# Design review: a nanobody against a Vibrio LysR family transcriptional regulator

The target is a LysR family transcriptional regulator from Vibrio, and the binder is a nanobody. Each chain is numbered sequentially from its first residue shown, so nanobody numbers may differ from standard antibody schemes.

Target sequence: MRKLVPLKSIYAFVAVAESGSMTEAAQILSVSHSAVSQAIKSLESQVYKPLFDRIGRQVQLNADGKKYYRKVAPALEQIVDAKEAL

Starting nanobody, the first working design: DVQLVESGGGSVQAGGSLRLSCAASGRNVETYVMAWFRQAPGKEREFVVAIRWATGRTSYADSVKGRFTISVDNAKDTVYLQMNSLKPEDTAVYYCAALSGILGKSGSVAYWGLGTQVTVSS

Structure prediction before any mutation:
Amino acid sequence: MRKLVPLKSIYAFVAVAESGSMTEAAQILSVSHSAVSQAIKSLESQVYKPLFDRIGRQVQLNADGKKYYRKVAPALEQIVDAKEAL
Amino acid sequence: DVQLVESGGGSVQAGGSLRLSCAASGRNVETYVMAWFRQAPGKEREFVVAIRWATGRTSYADSVKGRFTISVDNAKDTVYLQMNSLKPEDTAVYYCAALSGILGKSGSVAYWGLGTQVTVSS
């Protein structure tokens, strides 16, 4: 049986990757900073790898994070676009 | 922050080809939609082509379909615009742009390059 990553963890990952900031990602998603942080932590535990590095106050994708983003970005774009195609 | 530097502009005769480059630097450049816009003398800046860096998904203005091709080189963090079968109407300053990603505000340009001149003579 495949273990599913919660979709909200994918949204949190993408929001942090695109904004470079946990705080800005929280604003984009209309959730608390701690909710974003916990969603990222949960995701990283499920994939057994850190996905971000912190560089000063900015959050950057590390090598594994870039690999993951390239896999999930087309899927998420299709989910977002599916509503527009109706 | 992201910085965009265009190169490859110049003069060619109608029917010729040029390749423009846009070198991107900064954090997480692959999370952007990269685009080319152009502005001819006396006209408004207009959309030419875009590519979502991470997916390779492209969108072309009707006036350039079949003649222009956009691509990315992840090793060099560079976006290319191959322009074939050039016409005098393609004469413009070409600007590289980085647009917001999947969850960002739709349609807004976050960063502009300085532009590169393309001139197509009859």

Every structure and every effect on binding described here is the output of a prediction model; nobody has measured binding.

## 1. T55L

The first candidate carries one mutation in CDR2, T55L. It is predicted to be affinity-neutral, and the working design stays as it is.

In the working design, the binder's T55 rests against the target's P74. L55 keeps that contact and also reaches the neighboring A73. Leucine is larger and less polar than threonine, which probably accounts for the wider contact with these two nonpolar residues. The contacts do not show why this brings no predicted gain.

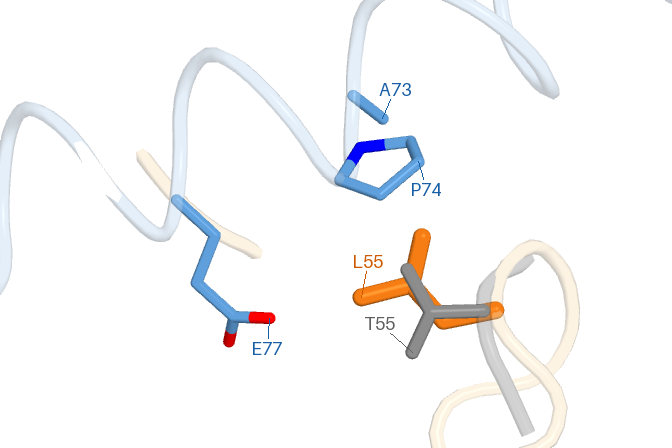
Close-up of T55L with the old side chain in gray, the new one in orange, and the target's A73, P74 and E77 in blue. Throughout, dashed lines are the polar contacts of just the one model drawn; the text goes by what most predictions agree on, which may be fewer bonds.

## 2. G101Y

Engineered into the working design, the CDR3 mutation G101Y is predicted to tighten binding to the target. The improvement is plain, and Y101 is carried forward.

G101 has no side chain and makes only marginal contact with the target's E18. Y101 places an aromatic ring against the target's E77. Around it, the binder's R52 gains a salt bridge with E18 and a hydrogen bond to Y69, while I102 shifts: it now touches the E18 side chain but loses its backbone hydrogen bond to E18 and its contact with A73. The likely benefit is that a large side chain now fills space that glycine leaves empty.

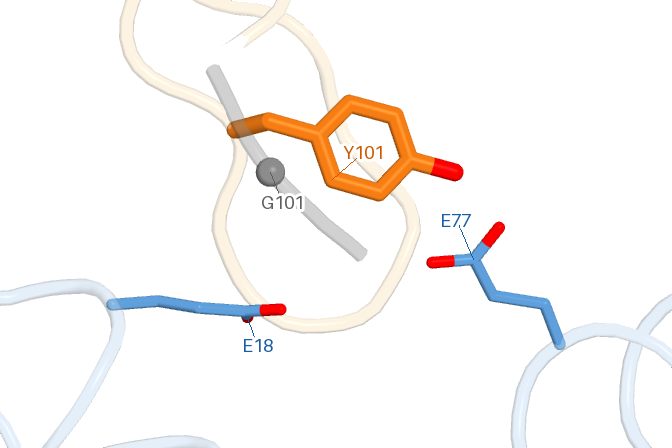
Close-up of G101Y with the target's E18 and E77.

## 3. R27Q

If R27Q is made in CDR1, the binder is expected to bind the target equally well. The mutation is not adopted here.

The binder's R27 lies against the target's Q58 and Q60. Q27 keeps both contacts and adds a hydrogen bond to Q58. Elsewhere, the binder's R57 picks up a salt bridge with the target's E77. Because the surroundings are polar but uncharged, an uncharged polar side chain probably serves about as well as arginine.

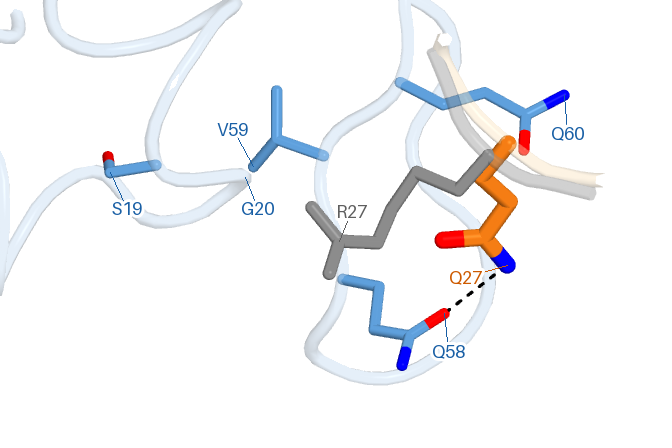
Close-up of R27Q with the target's S19, G20, Q58, V59 and Q60.

## 4. R27Q/E30Q/L103F

This candidate combines two CDR1 mutations, R27Q and E30Q, with L103F in CDR3. Together they are predicted to be affinity-enhancing, by a plain margin, and all three are carried forward.

Q27 hydrogen-bonds to the target's Q58 and to the backbone of G20. At position 30, contact with the target's K66 and Y69 becomes marginal. At position 103, leucine touches V14, A15 and L29; phenylalanine keeps these, adds Y11 and I28, and retains the backbone hydrogen bond to E18. The binder's N28 and T31 also gain hydrogen bonds to the target, while R52 loses its contacts with E18 and Y69, and R57 loses a salt bridge with D81.

R27Q alone is predicted neutral in this same background, so the gain probably depends on E30Q, L103F or the combination. The larger aromatic side chain in a mostly nonpolar pocket is a plausible contributor, but nothing here isolates it.

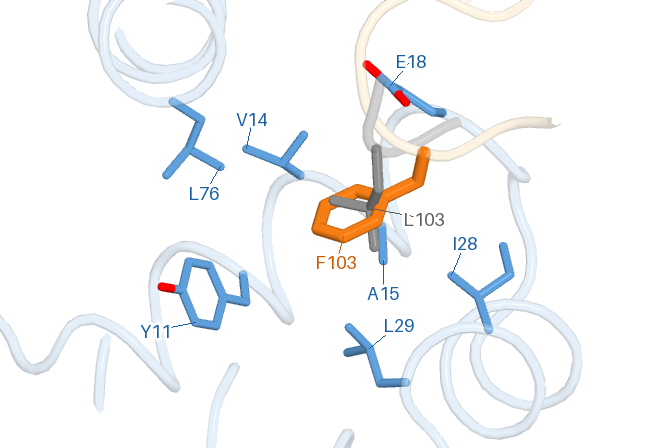
Close-up of L103F with the target's Y11, V14, A15, E18, I28, L29 and L76.

## 5. R52K

Engineered into the working design, the CDR2 mutation R52K is predicted to tighten binding to the target. The gain is plain, and K52 is carried forward.

The binder's R52 both lies against the target's E77 and forms a salt bridge with it. K52 keeps the salt bridge but gives up the broader contact. Both residues are positively charged, which suits the negative E77 and likely explains why the salt bridge survives. The contacts do not explain why lysine should be better than arginine.

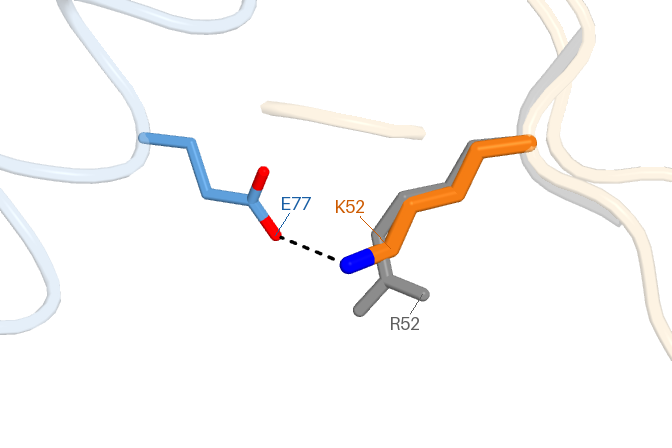
Close-up of R52K with the target's E77.

## 6. Y32F/Y101L/I102L

If Y32F in CDR1 is made together with Y101L and I102L in CDR3, the binder is expected to bind the target far worse. None of the three is kept.

Y32 has only a slight contact with the target's E18, and F32 has no lasting one. The larger changes are in CDR3. Y101 sits against the target's A73 and E77 and hydrogen-bonds to E77, whereas L101 only grazes E18 and Y69. I102 touches V14, E18, A73, L76 and E77 and makes a backbone hydrogen bond to E18; L102 keeps just a slight contact with E18. Leucine cannot supply tyrosine's hydroxyl or ring, which may matter at 101, but the three effects cannot be separated.

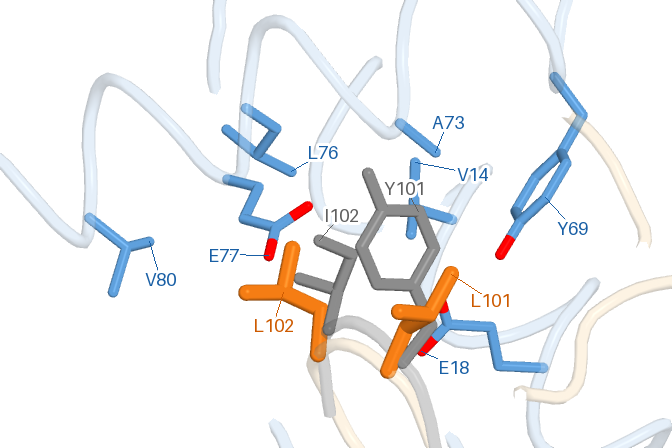
Close-up of Y101L and I102L with the target's V14, E18, Y69, A73, L76, E77 and V80.

## 7. Y101K

The CDR3 mutation Y101K is predicted to be strongly affinity-reducing, so Y101 stays.

Y101 contacts the target's A73 and E77 and hydrogen-bonds to E77. The model cannot settle on a position for K101, so no replacement contact can be described with any trust. Lysine's positive charge might seem a natural match for the negative E77. The prediction suggests that charge alone does not replace what tyrosine provides here.

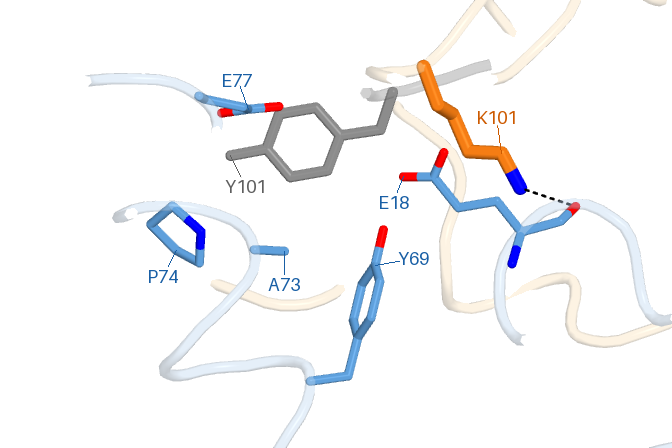
Close-up of Y101K with the target's E18, Y69, A73, P74 and E77.

## 8. N28V

Engineered into the working design, the CDR1 mutation N28V is predicted to loosen binding to the target. The loss is plain, and N28 is retained.

The side chain of N28 hydrogen-bonds to the target's backbone at A17, V59 and L61, and rests against A17, Q60 and L61. V28 stays nearby but makes only slight contacts, with A17, E18, G20, V59 and Q60. Valine's side chain is nonpolar and cannot form hydrogen bonds, which probably explains the loss.

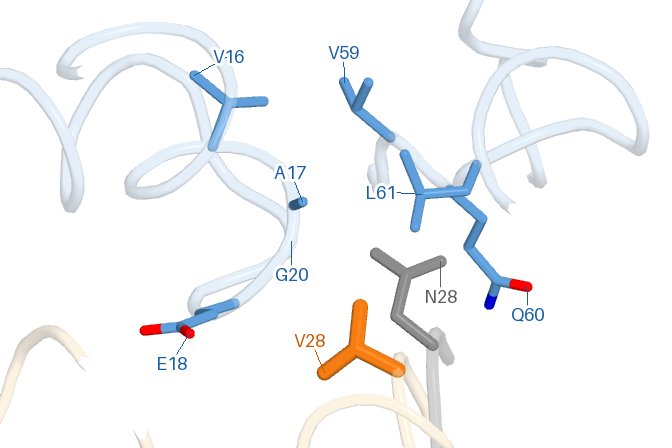
Close-up of N28V with the target's V16, A17, E18, G20, V59, Q60 and L61.

## 9. Y101F

If Y101F is made in CDR3, the binder is expected to bind the target far worse. The working design is unchanged.

This mutation removes only the hydroxyl group. F101 still lies against the target's E77, but the hydrogen bond to E77 and the contact with A73 are gone. Nearby, the binder's T31 loses its backbone hydrogen bond to Y69, and I102 loses its backbone hydrogen bond to E18 and its contact with V14. New contacts, a salt bridge from R57 to E77 and I102 against I28, do not offset this in the prediction. The ring alone appears insufficient; the hydroxyl likely matters too.

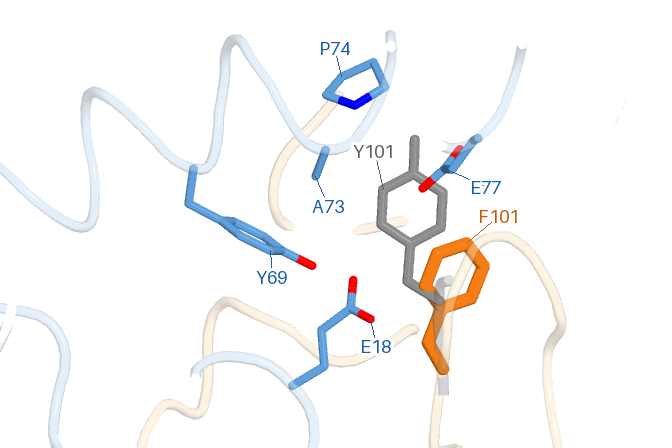
Close-up of Y101F with the target's E18, Y69, A73, P74 and E77.

## 10. T31N/Y101R/F103Y

This candidate joins T31N in CDR1 with Y101R and F103Y in CDR3. The set is predicted to be strongly affinity-reducing and is dropped.

In the working design, T31 sits against the target's A17, E18 and Y69, with a backbone hydrogen bond to Y69. Y101 engages A73 and E77, and F103 fills the pocket formed by Y11, V14, A15, I28, L29 and L76. None of the three new residues has a trustworthy position in the model. Y101K and Y101F are each predicted to be very harmful alone, so Y101R may contribute much of the loss, but the shares of T31N and F103Y remain unknown.

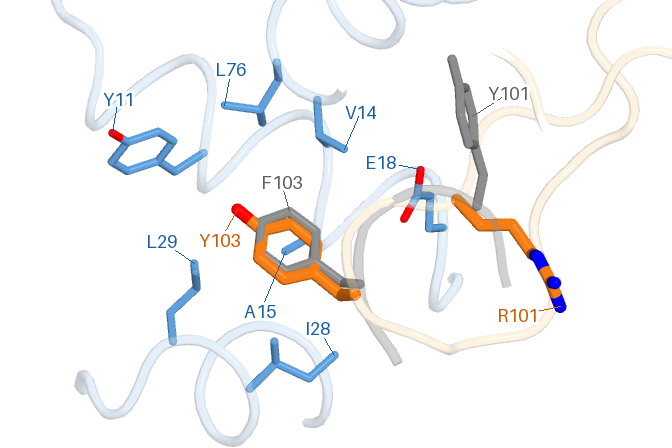
Close-up of Y101R and F103Y with the target's Y11, V14, A15, E18, I28, L29 and L76.

## 11. I102Y

Engineered into the working design, the CDR3 mutation I102Y is predicted to loosen binding to the target by a large margin. I102 stays.

I102 touches the target's V14, E18, A73, L76 and E77 and makes a backbone hydrogen bond to E18. Y102 instead lies against E18, S19 and I28, without that hydrogen bond. The binder's K52 trades its salt bridge with E77 for a hydrogen bond to Y69, R57 forms a salt bridge with E77, T31 loses its backbone hydrogen bond to Y69, and Y101 loses A73. Tyrosine is much bulkier than isoleucine and probably cannot occupy the same space.

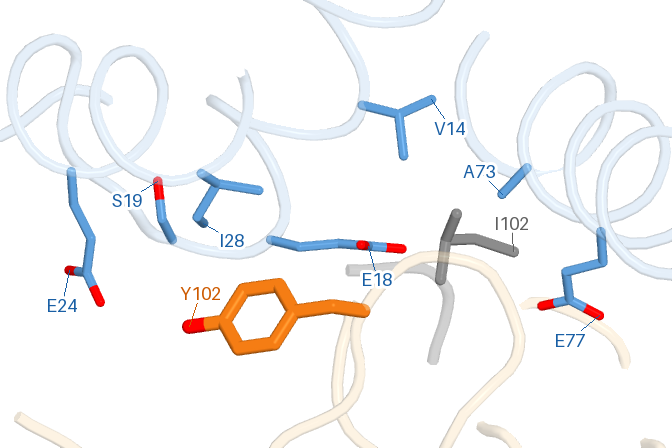
Close-up of I102Y with the target's V14, E18, S19, E24, I28, A73 and E77.

## 12. Y101Q

If Y101Q is made in CDR3, the binder is expected to bind the target far worse. Y101 is kept.

Q101 turns to the target's E18, touching it and hydrogen-bonding to its backbone, while the contacts Y101 makes with A73 and E77 disappear. The binder's I102 also loses its contact with E18. Glutamine can hydrogen-bond but has no aromatic ring, so polarity alone is probably not enough here.

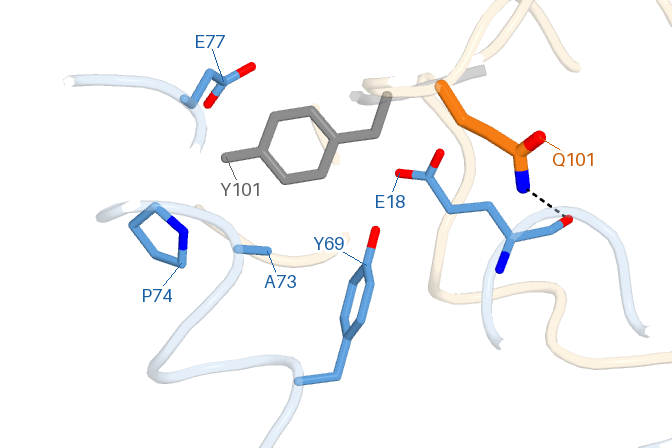
Close-up of Y101Q with the target's E18, Y69, A73, P74 and E77.

## 13. N28S

The CDR1 mutation N28S is predicted to be affinity-reducing, by a plain margin, and is not carried forward.

S28 keeps the hydrogen bond to the target's backbone at A17 but loses those to V59 and L61, along with the contacts N28 makes with A17, Q60 and L61. Serine is polar but shorter than asparagine, so it probably cannot reach all the same partners.

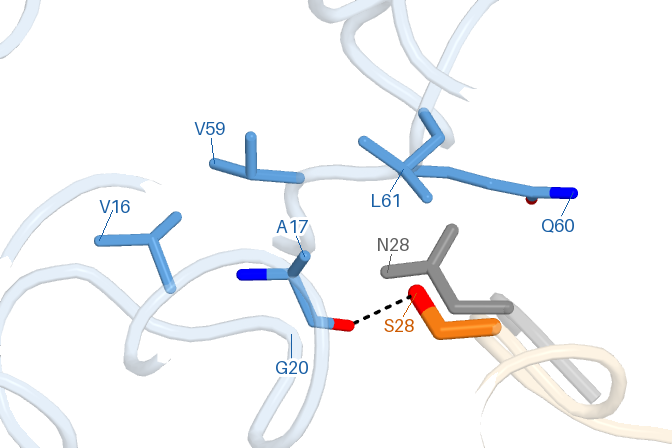
Close-up of N28S with the target's V16, A17, G20, V59, Q60 and L61.

## 14. Q27R/F103L/A110D

Engineered into the working design, Q27R in CDR1 with F103L and A110D in CDR3 is predicted to loosen binding to the target by a large margin. All three are rejected.

R27 still touches the target's G20 but loses Q58. L103 keeps V14, A15 and the backbone hydrogen bond to E18, but loses Y11, I28, L29 and L76. Position 110 has no lasting contact with the target before or after. Elsewhere, T31 loses its backbone hydrogen bond to Y69, Y101 loses A73 and I102 loses V14, while R57 gains a salt bridge with E77. Leucine's smaller side chain likely fills less of the pocket, but the loss cannot be assigned to any one mutation.

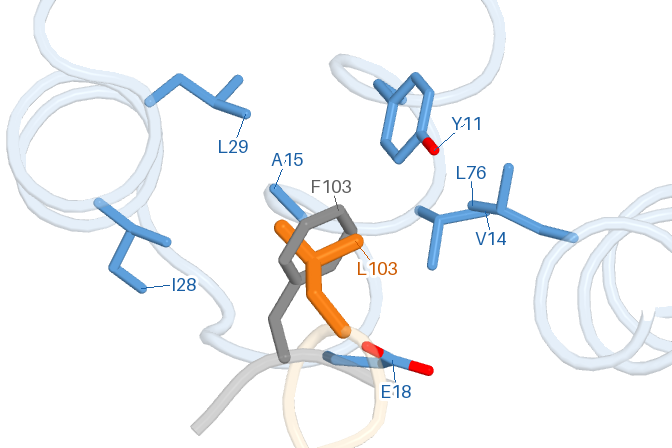
Close-up of F103L with the target's Y11, V14, A15, E18, I28, L29 and L76.

## 15. T31H

If T31H is made in CDR1, the binder is expected to bind the target far worse. T31 remains.

T31 lies against the target's A17, E18 and Y69 and makes a backbone hydrogen bond to Y69. The model gives H31 no dependable position. Histidine is considerably larger than threonine, so crowding is a reasonable guess, though without a trusted placement it stays a guess.

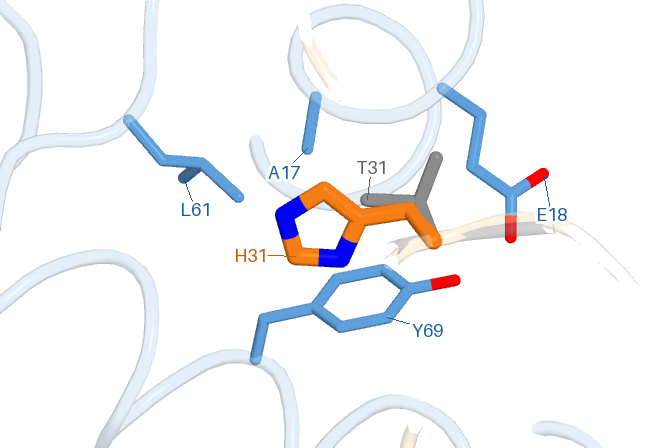
Close-up of T31H, laid onto the earlier design's pose, with the target's A17, E18, L61 and Y69.

## 16. F103R

The CDR3 mutation F103R is predicted to be strongly affinity-reducing, and F103 is kept.

F103 sits among the target's Y11, V14, A15, I28, L29 and L76, with a backbone hydrogen bond to E18. R103 cannot be placed reliably. A positive charge is poorly suited to such a largely nonpolar pocket, which probably accounts for the loss.

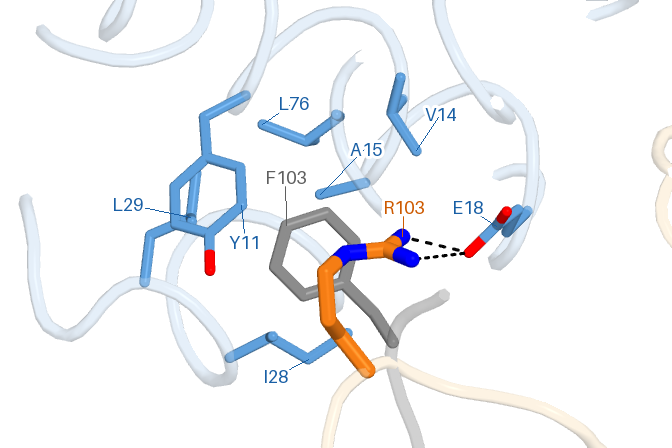
Close-up of F103R with the target's Y11, V14, A15, E18, I28, L29 and L76.

## 17. Y32R

Engineered into the working design, the CDR1 mutation Y32R is predicted to loosen binding to the target by a large margin. Y32 stays.

Y32 has only a slight contact with the target's E18, and R32 has no lasting one, so the direct change looks too small to explain the result. Other parts of the interface shift: T31 loses its backbone hydrogen bond to Y69, K52 swaps its salt bridge with E77 for a hydrogen bond to Y69, and Y101 loses A73. R57 gains a salt bridge with E77, and I102 touches S19. Position 32 may matter indirectly, but the contacts do not show how.

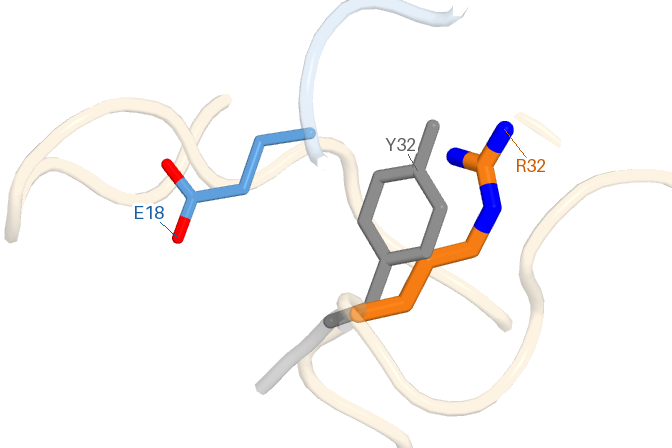
Close-up of Y32R with the target's E18.

## 18. Q27G/T31D/Y101D

If Q27G and T31D in CDR1 are made with Y101D in CDR3, the binder is expected to bind the target far worse. None is adopted.

Q27 engages the target's G20 and Q58, T31 engages A17, E18 and Y69, and Y101 engages A73 and E77. None of the replacements has a dependable position. The two aspartates bring negative charge to positions that neighbor the target's E18 and E77, so repulsion is a likely contributor. The individual effects cannot be separated.

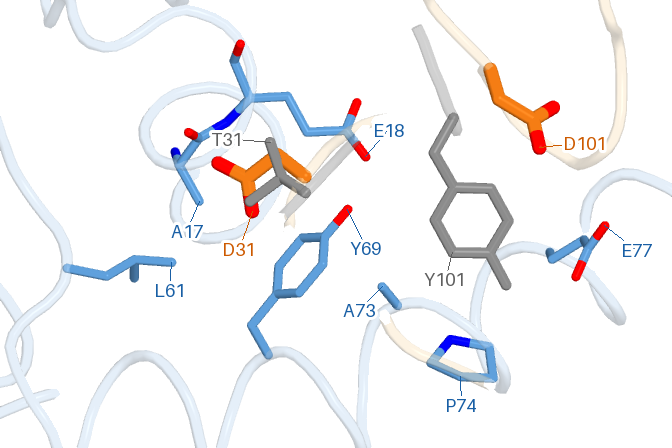
Close-up of T31D and Y101D, laid onto the earlier design's pose, with the target's A17, E18, L61, Y69, A73, P74 and E77.

## 19. I102R

The CDR3 mutation I102R is predicted to be strongly affinity-reducing, and I102 is retained.

R102 forms a salt bridge with the target's E24 and touches I28, but loses I102's contacts with V14, E18, A73, L76 and E77 and its backbone hydrogen bond to E18. The binder's T31 loses its backbone hydrogen bond to Y69, Y101 loses A73, and K52 exchanges its salt bridge with E77 for a hydrogen bond to Y69. One new salt bridge probably does not repay the loss of a nonpolar side chain from this site.

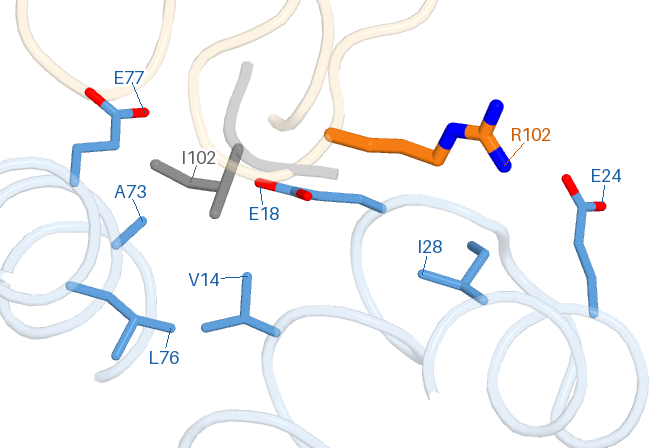
Close-up of I102R with the target's V14, E18, E24, I28, A73, L76 and E77.

## The resulting design

The best design is the one reached with R52K. It carries R27Q, E30Q, R52K, G101Y and L103F, and is predicted to bind far better than the starting nanobody.

Final nanobody: DVQLVESGGGSVQAGGSLRLSCAASGQNVQTYVMAWFRQAPGKEREFVVAIKWATGRTSYADSVKGRFTISVDNAKDTVYLQMNSLKPEDTAVYYCAALSYIFGKSGSVAYWGLGTQVTVSS

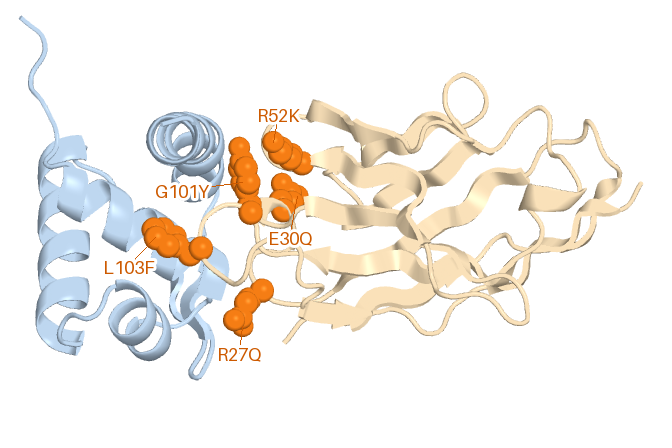
The whole final complex, with the target in pale blue, the binder in pale orange, and the side chains that differ from the start as orange spheres.

## What this target wants from a binder

The predictions favor a CDR3 centered on Y101, I102 and F103. Position 101 wants tyrosine: phenylalanine, lysine and glutamine are each predicted to be far worse alone, which suggests that ring and hydroxyl are needed together beside the target's A73 and E77. Position 102 favors isoleucine, a compact nonpolar side chain; tyrosine and arginine both fare much worse, while leucine was seen only in a combination. Position 103 sits in a largely nonpolar pocket and favors phenylalanine. Arginine is predicted to be very harmful there, but the advantage over leucine and tyrosine is less certain, since those comparisons involve other mutations.

In CDR1, the predictions favor asparagine at 28, where its side chain hydrogen-bonds to the target's backbone; valine and serine both lose ground. T31 is best left alone, since histidine is predicted to be far worse, and asparagine and aspartate appear only in losing combinations. Y32 should also be kept against arginine, although its contacts do not explain why. Glutamine is acceptable at 27, and at 30 it belongs to a favorable combination without proven credit of its own.

In CDR2, a positive charge at 52 suits the target's E77, with lysine predicted to be better than arginine. Position 55 tolerates threonine or leucine.

The main things to avoid are charged side chains at 102 and 103, and trading Y101 for a residue that keeps only part of its chemistry. A new salt bridge or hydrogen bond is not a reliable sign of improvement here: several candidates gain one and are still predicted to bind far worse.